User: The target is a bacterial DUF2188 domain-containing protein.

Target sequence: MEIVEIHSRDFWFKIVEFLQQNWALINVDESHKATIYFISDTSKVFDKITYSSKDEARNALRRNGFRRFAEDKEAQKFIDPPRPPYKIGNHPNGPRSSSGKFWLS

Starting minibinder: MTVYRVAFRPIDRGSGEEPLEFEVVAGKDPKREIREAARQEIARDYPDLELDRIYAKVTPLREYER

A model of the two together, with the target as the first chain:
Amino acid sequence: MEIVEIHSRDFWFKIVEFLQQNWALINVDESHKATIYFISDTSKVFDKITYSSKDEARNALRRNGFRRFAEDKEAQKFIDPPRPPYKIGNHPNGPRSSSGKFWLS
Amino acid sequence: MTVYRVAFRPIDRGSGEEPLEFEVVAGKDPKREIREAARQEIARDYPDLELDRIYAKVTPLREYER
Repeated sequence: MEIVEIHSRDFWFKIVEFLQQNWALINVDESHKATIYFISDTSKVFDKITYSSKDEARNALRRNGFRRFAEDKEAQKFIDPPRPPYKIGNHPNGPRSSSGKFWLS
Repeated sequence: MTVYRVAFRPIDRGSGEEPLEFEVVAGKDPKREIREAARQEIARDYPDLELDRIYAKVTPLREYER
């Protein structure tokens, strides 16, 4: 499996099933474009979406039900972000649970 | 097999409420087995809760003997 290098650790998360979360990290490139990497709770990168700015990426995350982990004290008591390395992989629930099929751009 | 403690709380509930709990026995694929047991337990005892709106944590407790 190929490793995806993601430098940010400002995690976003969404509960998608009992004991299952989808996570996200935003990577901003030199052109200020922002790529959201979607990461399973088993550290598999299963999707990505690029926006024109970090603010647009954050707005898209909020619009789609993701919460910022640093701002959610209750979540911090129950769940932990996936640890690196982050490897290309499939969503554990298969395609219907993958991001992108129900994503509001 | 292992006995696991499952602590959970609905996302929409206030942080002042104690988590709810149950125990479940699981073997080779604990996450999947516990999720299936939770579907049955929560559907029975808390039918108004949605499984994708619950914070949950799992802790191993002890070995299970048949």

Advisor: Every structure and outcome here is a computed prediction, not an experimental measurement.

User: The first round swaps p.Tyr55Arg in the binder. What happens?

Advisor: It badly underperforms the starting design, our reference, in silico. Tyr55, on the third strand, lies against target Phe13, Ile15, Glu74, Ala75 and Phe78 and hydrogen-bonds to Asp72. With arginine, the complex cannot be modelled reliably. This largely greasy patch probably suits a ring better than a flexible, charged chain.

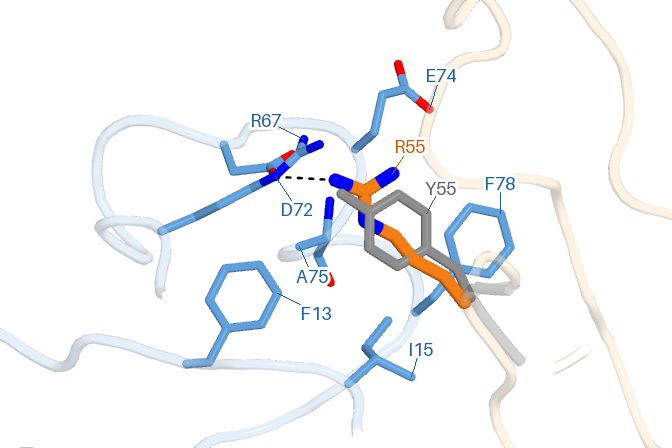
p.Tyr55Arg near Phe13, Ile15, Asp72, Glu74 and Phe78, with the old side chain gray, the new orange and target residues blue. Each close-up shows one of several predicted models, with close polar atoms joined by dashes; the text counts only contacts that most of the models share.

User: And p.Arg53Gln?

Advisor: It underperforms in silico. The loop swap removes a like-charge pairing with target Arg67, which gains a salt bridge to binder Asp12, while target Glu17 trades its bridge from binder Arg39 to Arg35. These changes don't explain the decline.

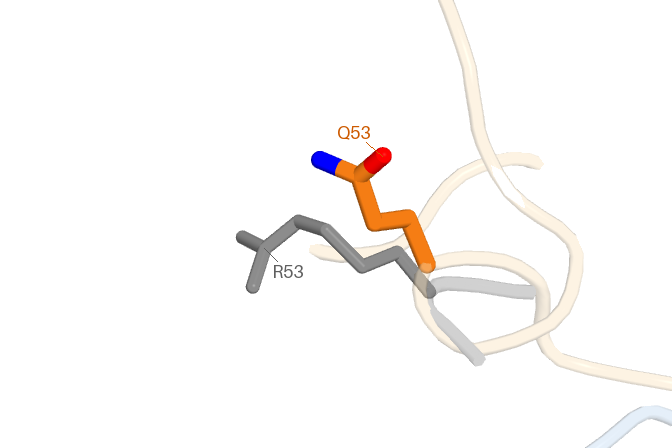
p.Arg53Gln, with no target residue close enough to draw.

User: What about p.Ala38Gly?

Advisor: The result is level in silico, so the reference stays. Without its methyl group, this first-helix position only grazes target Phe18, and binder Phe8 and Ile54 lose that ring too. The thinner packing appears tolerable.

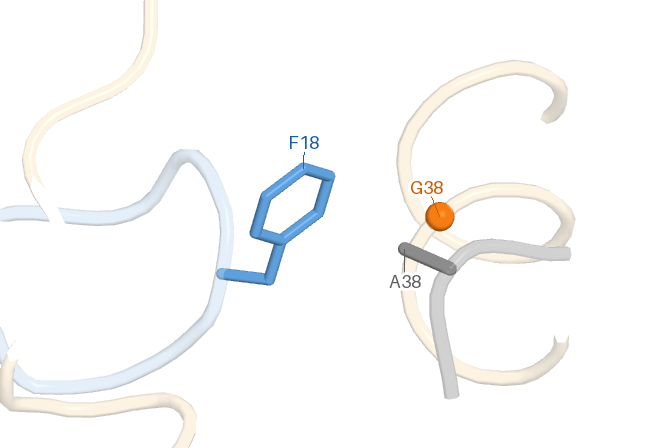
p.Ala38Gly beside target Phe18.

User: Next is p.Leu51Asn/p.Ala56Val.

Advisor: The pair underperforms severely in silico, leaving no trustworthy binding arrangement. Binder Leu51 contacts target Phe18 through its side chain and a backbone hydrogen bond, while Ala56 nestles against Phe18 and Leu19. Added polarity at 51 or bulk at 56 could be responsible.

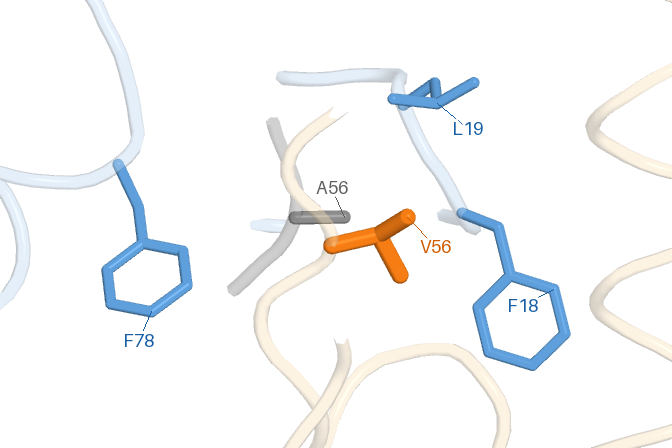
p.Ala56Val near target Phe18, Leu19 and Phe78.

User: How does p.Arg9Lys fare?

Advisor: It outperforms in silico and becomes the reference. On the first strand, lysine keeps arginine's salt bridge to target Glu74 and its contact with Phe78. Binder Lys31 gains a hydrogen bond to the target's Leu19 backbone, though binder Ile11 leaves Ile15. The slimmer cation may let the binder settle better.

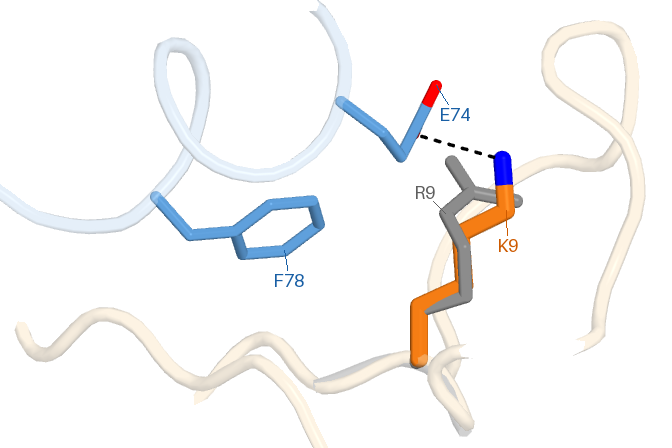
p.Arg9Lys with target Glu74 and Phe78.

User: What does p.Ile34Leu/p.Glu41Arg do?

Advisor: In silico, it underperforms the new reference. Both sites are on the first helix, and neither residue at 41 engages the target steadily. Leu34 loses isoleucine's contact with target Leu19, and binder Lys31 also lets go of Leu19. That suggests a poorer fit there, though the swaps aren't separated.

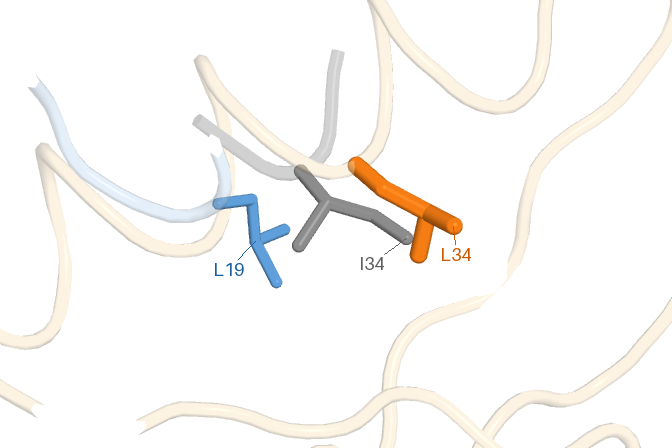
p.Ile34Leu beside target Leu19.

User: And p.Ile34Leu/p.Asp48Gly?

Advisor: This also underperforms in silico. Leu34 does reach target Leu19 here, and loop position 48 makes no lasting contact either way. However, binder Arg35 and Leu51 lose hydrogen bonds to the backbone of target Leu19 and Phe18, respectively, which may account for the drop.

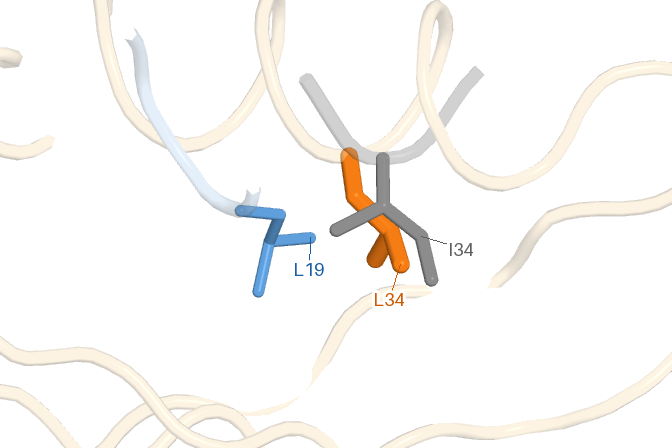
p.Ile34Leu and target Leu19.

User: What about p.Arg35Leu/p.Leu51Ile?

Advisor: It underperforms by a wide margin in silico. Binder Arg35 rests against target Glu17 and hydrogen-bonds to the backbone of Phe18 and Leu19. Both new side chains touch Phe18, but the backbone bonds from both positions vanish, and binder Lys31 loses target Leu19 and Asp41. Greasy contact seemingly cannot replace these polar anchors.

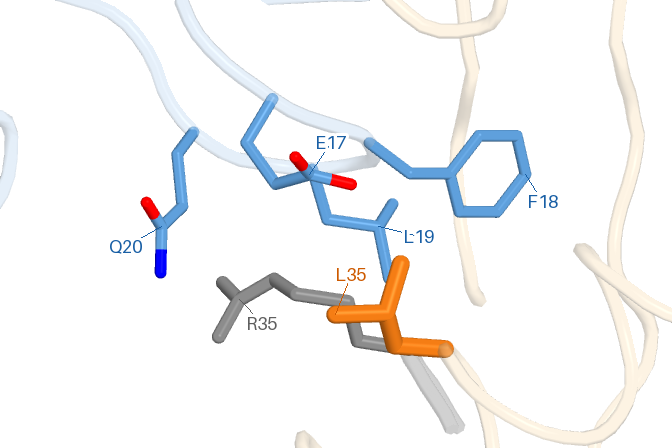
p.Arg35Leu near target Glu17, Phe18, Leu19 and Gln20.

User: How about p.Asp52Asn?

Advisor: It ties with the reference in silico and isn't kept. Either loop residue leans on target Val16, so the negative charge looks dispensable.

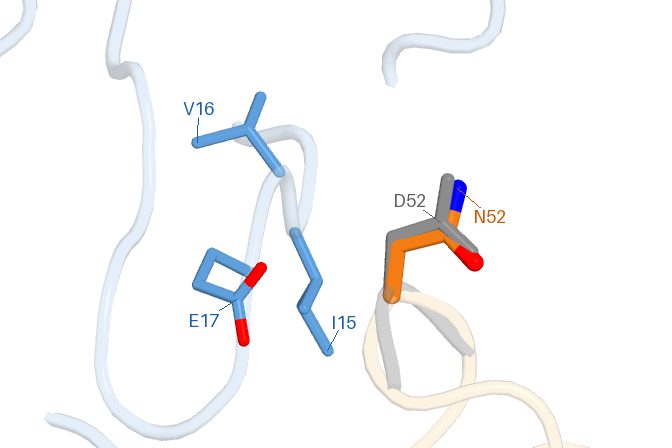
p.Asp52Asn near target Ile15, Val16 and Glu17.

User: And p.Ala56Trp?

Advisor: Tryptophan heavily underperforms in silico. Like alanine, it touches target Phe18 and Leu19. Despite some new contacts elsewhere, binder Val6 and Phe8 lose Phe18, and Lys31 loses its bond to the Leu19 backbone. The large ring probably crowds a snug site.

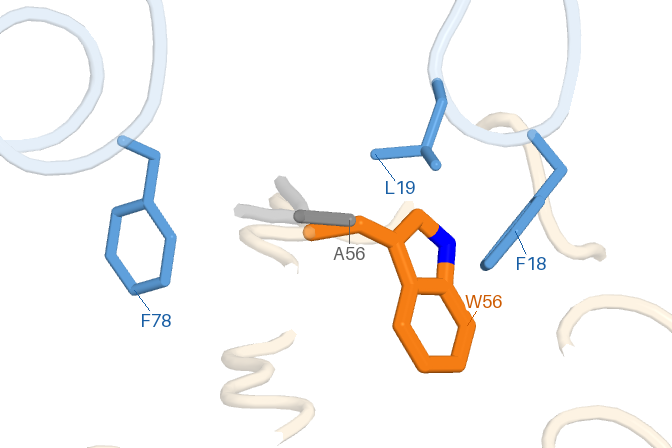
p.Ala56Trp among target Phe18, Leu19 and Phe78.

User: What comes of p.Ala7Ile/p.Ala56Gln?

Advisor: It underperforms sharply in silico, and the binder's placement becomes uncertain. Binder Ala7, on the first strand, only brushes target Phe78. Crowding at 56, beside target Phe18 and Leu19, would fit all three replacements there, although Ile7 may contribute.

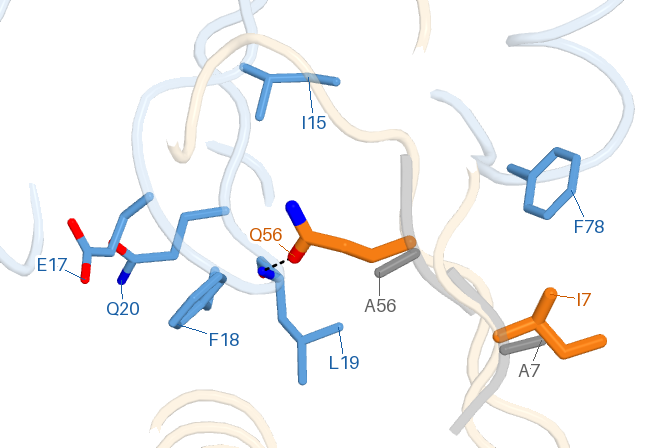
p.Ala7Ile/p.Ala56Gln near target Phe18, Leu19 and Phe78.

User: Now p.Gly14Pro/p.Tyr46His?

Advisor: This pair outperforms in silico and joins Lys9 in the reference. Neither loop position holds a steady target contact before or after, but binder Ile11 regains target Ile15. Proline might stiffen the nearby loop, yet the contacts explain little and neither swap can be credited alone.

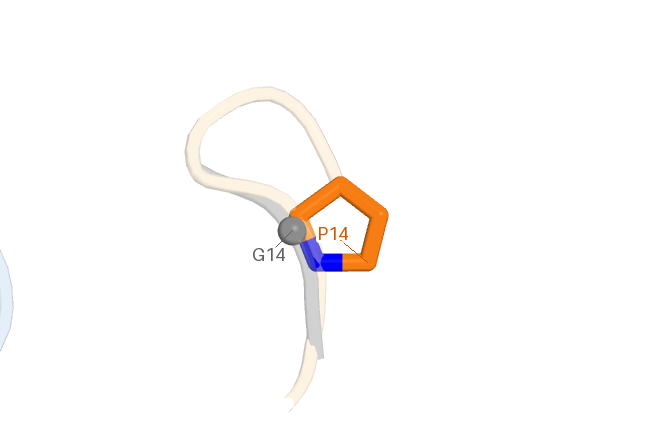
p.Gly14Pro, with no target residue within drawing range.

User: What about p.Leu51Val/p.Tyr55Phe?

Advisor: Performance in silico is about unchanged, and the reference stands. Phe55 keeps tyrosine's packing, including target Phe13, Ile15 and Phe78, but loses the hydrogen bond to Asp72. The shorter Val51 merely skims target Ile15, Glu17 and Phe18. At 55, the ring appears to matter more than the hydroxyl.

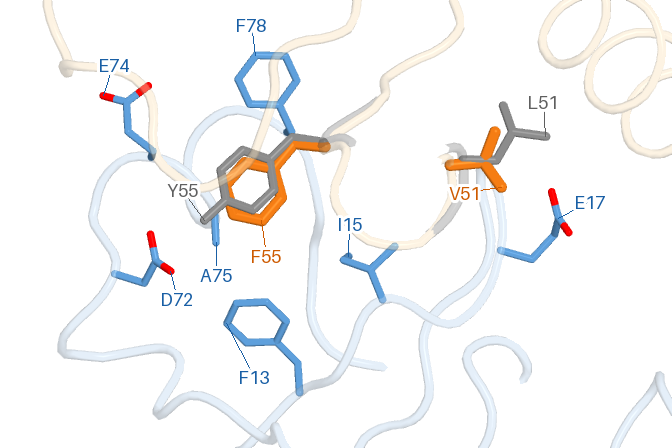
p.Leu51Val/p.Tyr55Phe near target Phe13, Ile15, Asp72 and Phe78.

User: Does p.Asp52Asn behave differently on this reference?

Advisor: No, it draws level again in silico and is left out. The similarly sized amide preserves the contact with target Val16.

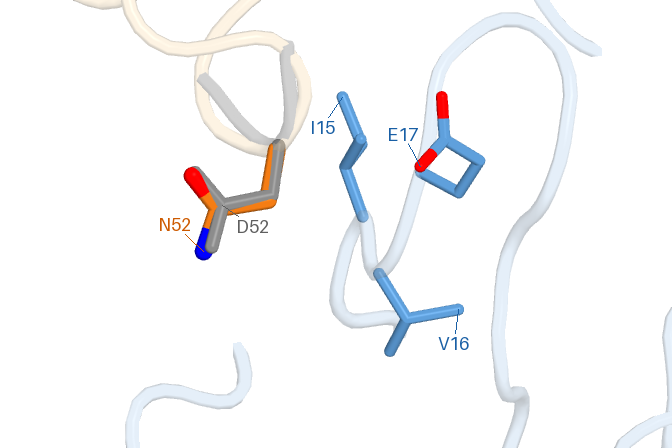
p.Asp52Asn alongside target Ile15, Val16 and Glu17.

User: And p.Ile34Leu alone?

Advisor: By itself, it underperforms in silico. Leucine hardly reaches target Leu19, and binder Ile11 slips off target Ile15. Since the earlier Leu34 designs also fell behind, even one keeping the Leu19 contact, isoleucine's branching probably fits the surroundings better.

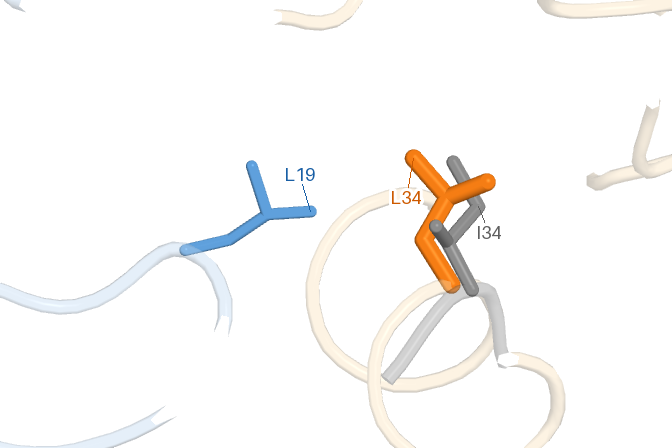
p.Ile34Leu next to target Leu19.

User: What happens with p.Ser15Pro/p.Lys31Leu?

Advisor: It roughly matches the reference in silico and isn't adopted. Binder loop position 15 stays at the fringe of target Glu74 and Lys77. On the helix, Leu31 still touches target Leu19 but gives up lysine's bond to that backbone and its salt bridge with Asp41. Those links seem optional, unless proline compensates.

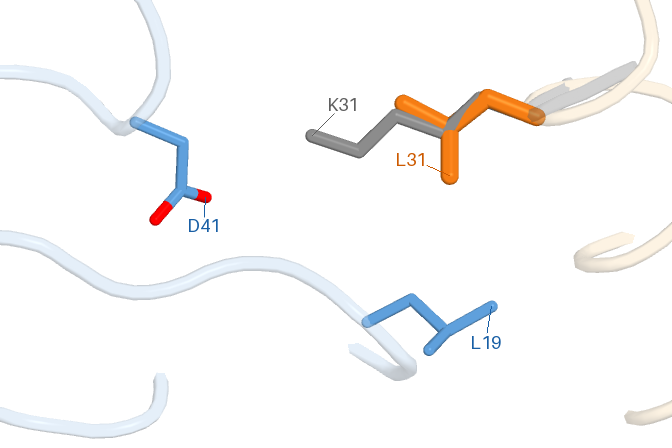
p.Lys31Leu with target Leu19 and Asp41.

User: And p.Ile34Leu/p.Asp52Asn?

Advisor: The combination underperforms in silico. Asn52 stays against target Val16, while Leu34 makes only glancing contact with target Leu19. Given each swap's result alone, leucine is the likely cause.

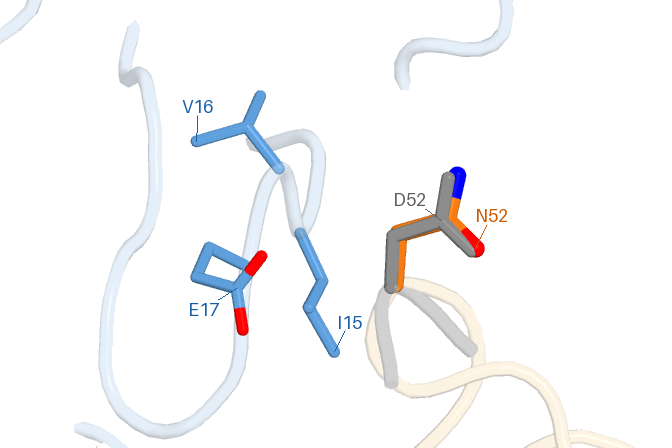
p.Asp52Asn close to target Ile15, Val16 and Glu17.

User: Which design is best overall, and what does this target want?

Advisor: The best carries p.Arg9Lys/p.Gly14Pro/p.Tyr46His. It outperforms the start in silico, with a confidently predicted interface.

Final sequence: MTVYRVAFKPIDRPSGEEPLEFEVVAGKDPKREIREAARQEIARDHPDLELDRIYAKVTPLREYER

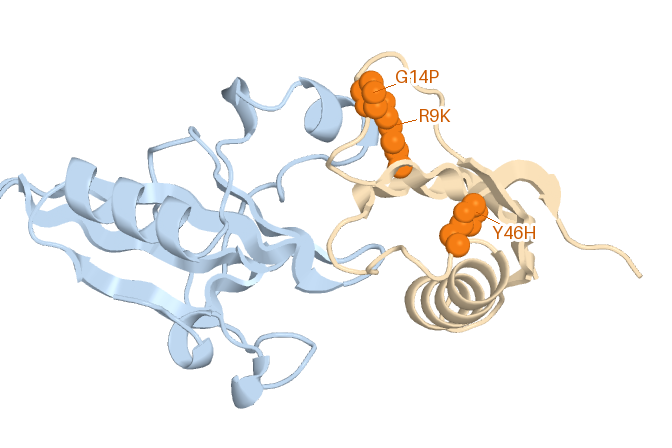
The final complex, with the target pale blue, the binder pale orange and side chains changed from the start as orange spheres.

The predictions favor a close hydrophobic fit around target Phe18 and Leu19. Binder Val6, Phe8, Ala38, Ile42, Leu51 and Ile54 surround Phe18, Ile34 and Val58 meet Leu19, and Ala56 touches both. Position 56 does best small, and 34 prefers isoleucine to leucine.

They also favor an aromatic ring at binder 55, against target Phe13, Ile15 and Phe78, and lysine at 9, pairing with Glu74. Binder Arg35, which bonds to the target backbone, looks worth keeping, though it was never changed alone. Pro14 and His46 are supported only as a pair, while positions 38 and 52 tolerate glycine and asparagine, respectively.

The predictions argue against bulk at 56, arginine at 55, leucine at 34, glutamine at 53, and combined swaps that strip the hydrogen bonds to the backbone of target Phe18 and Leu19.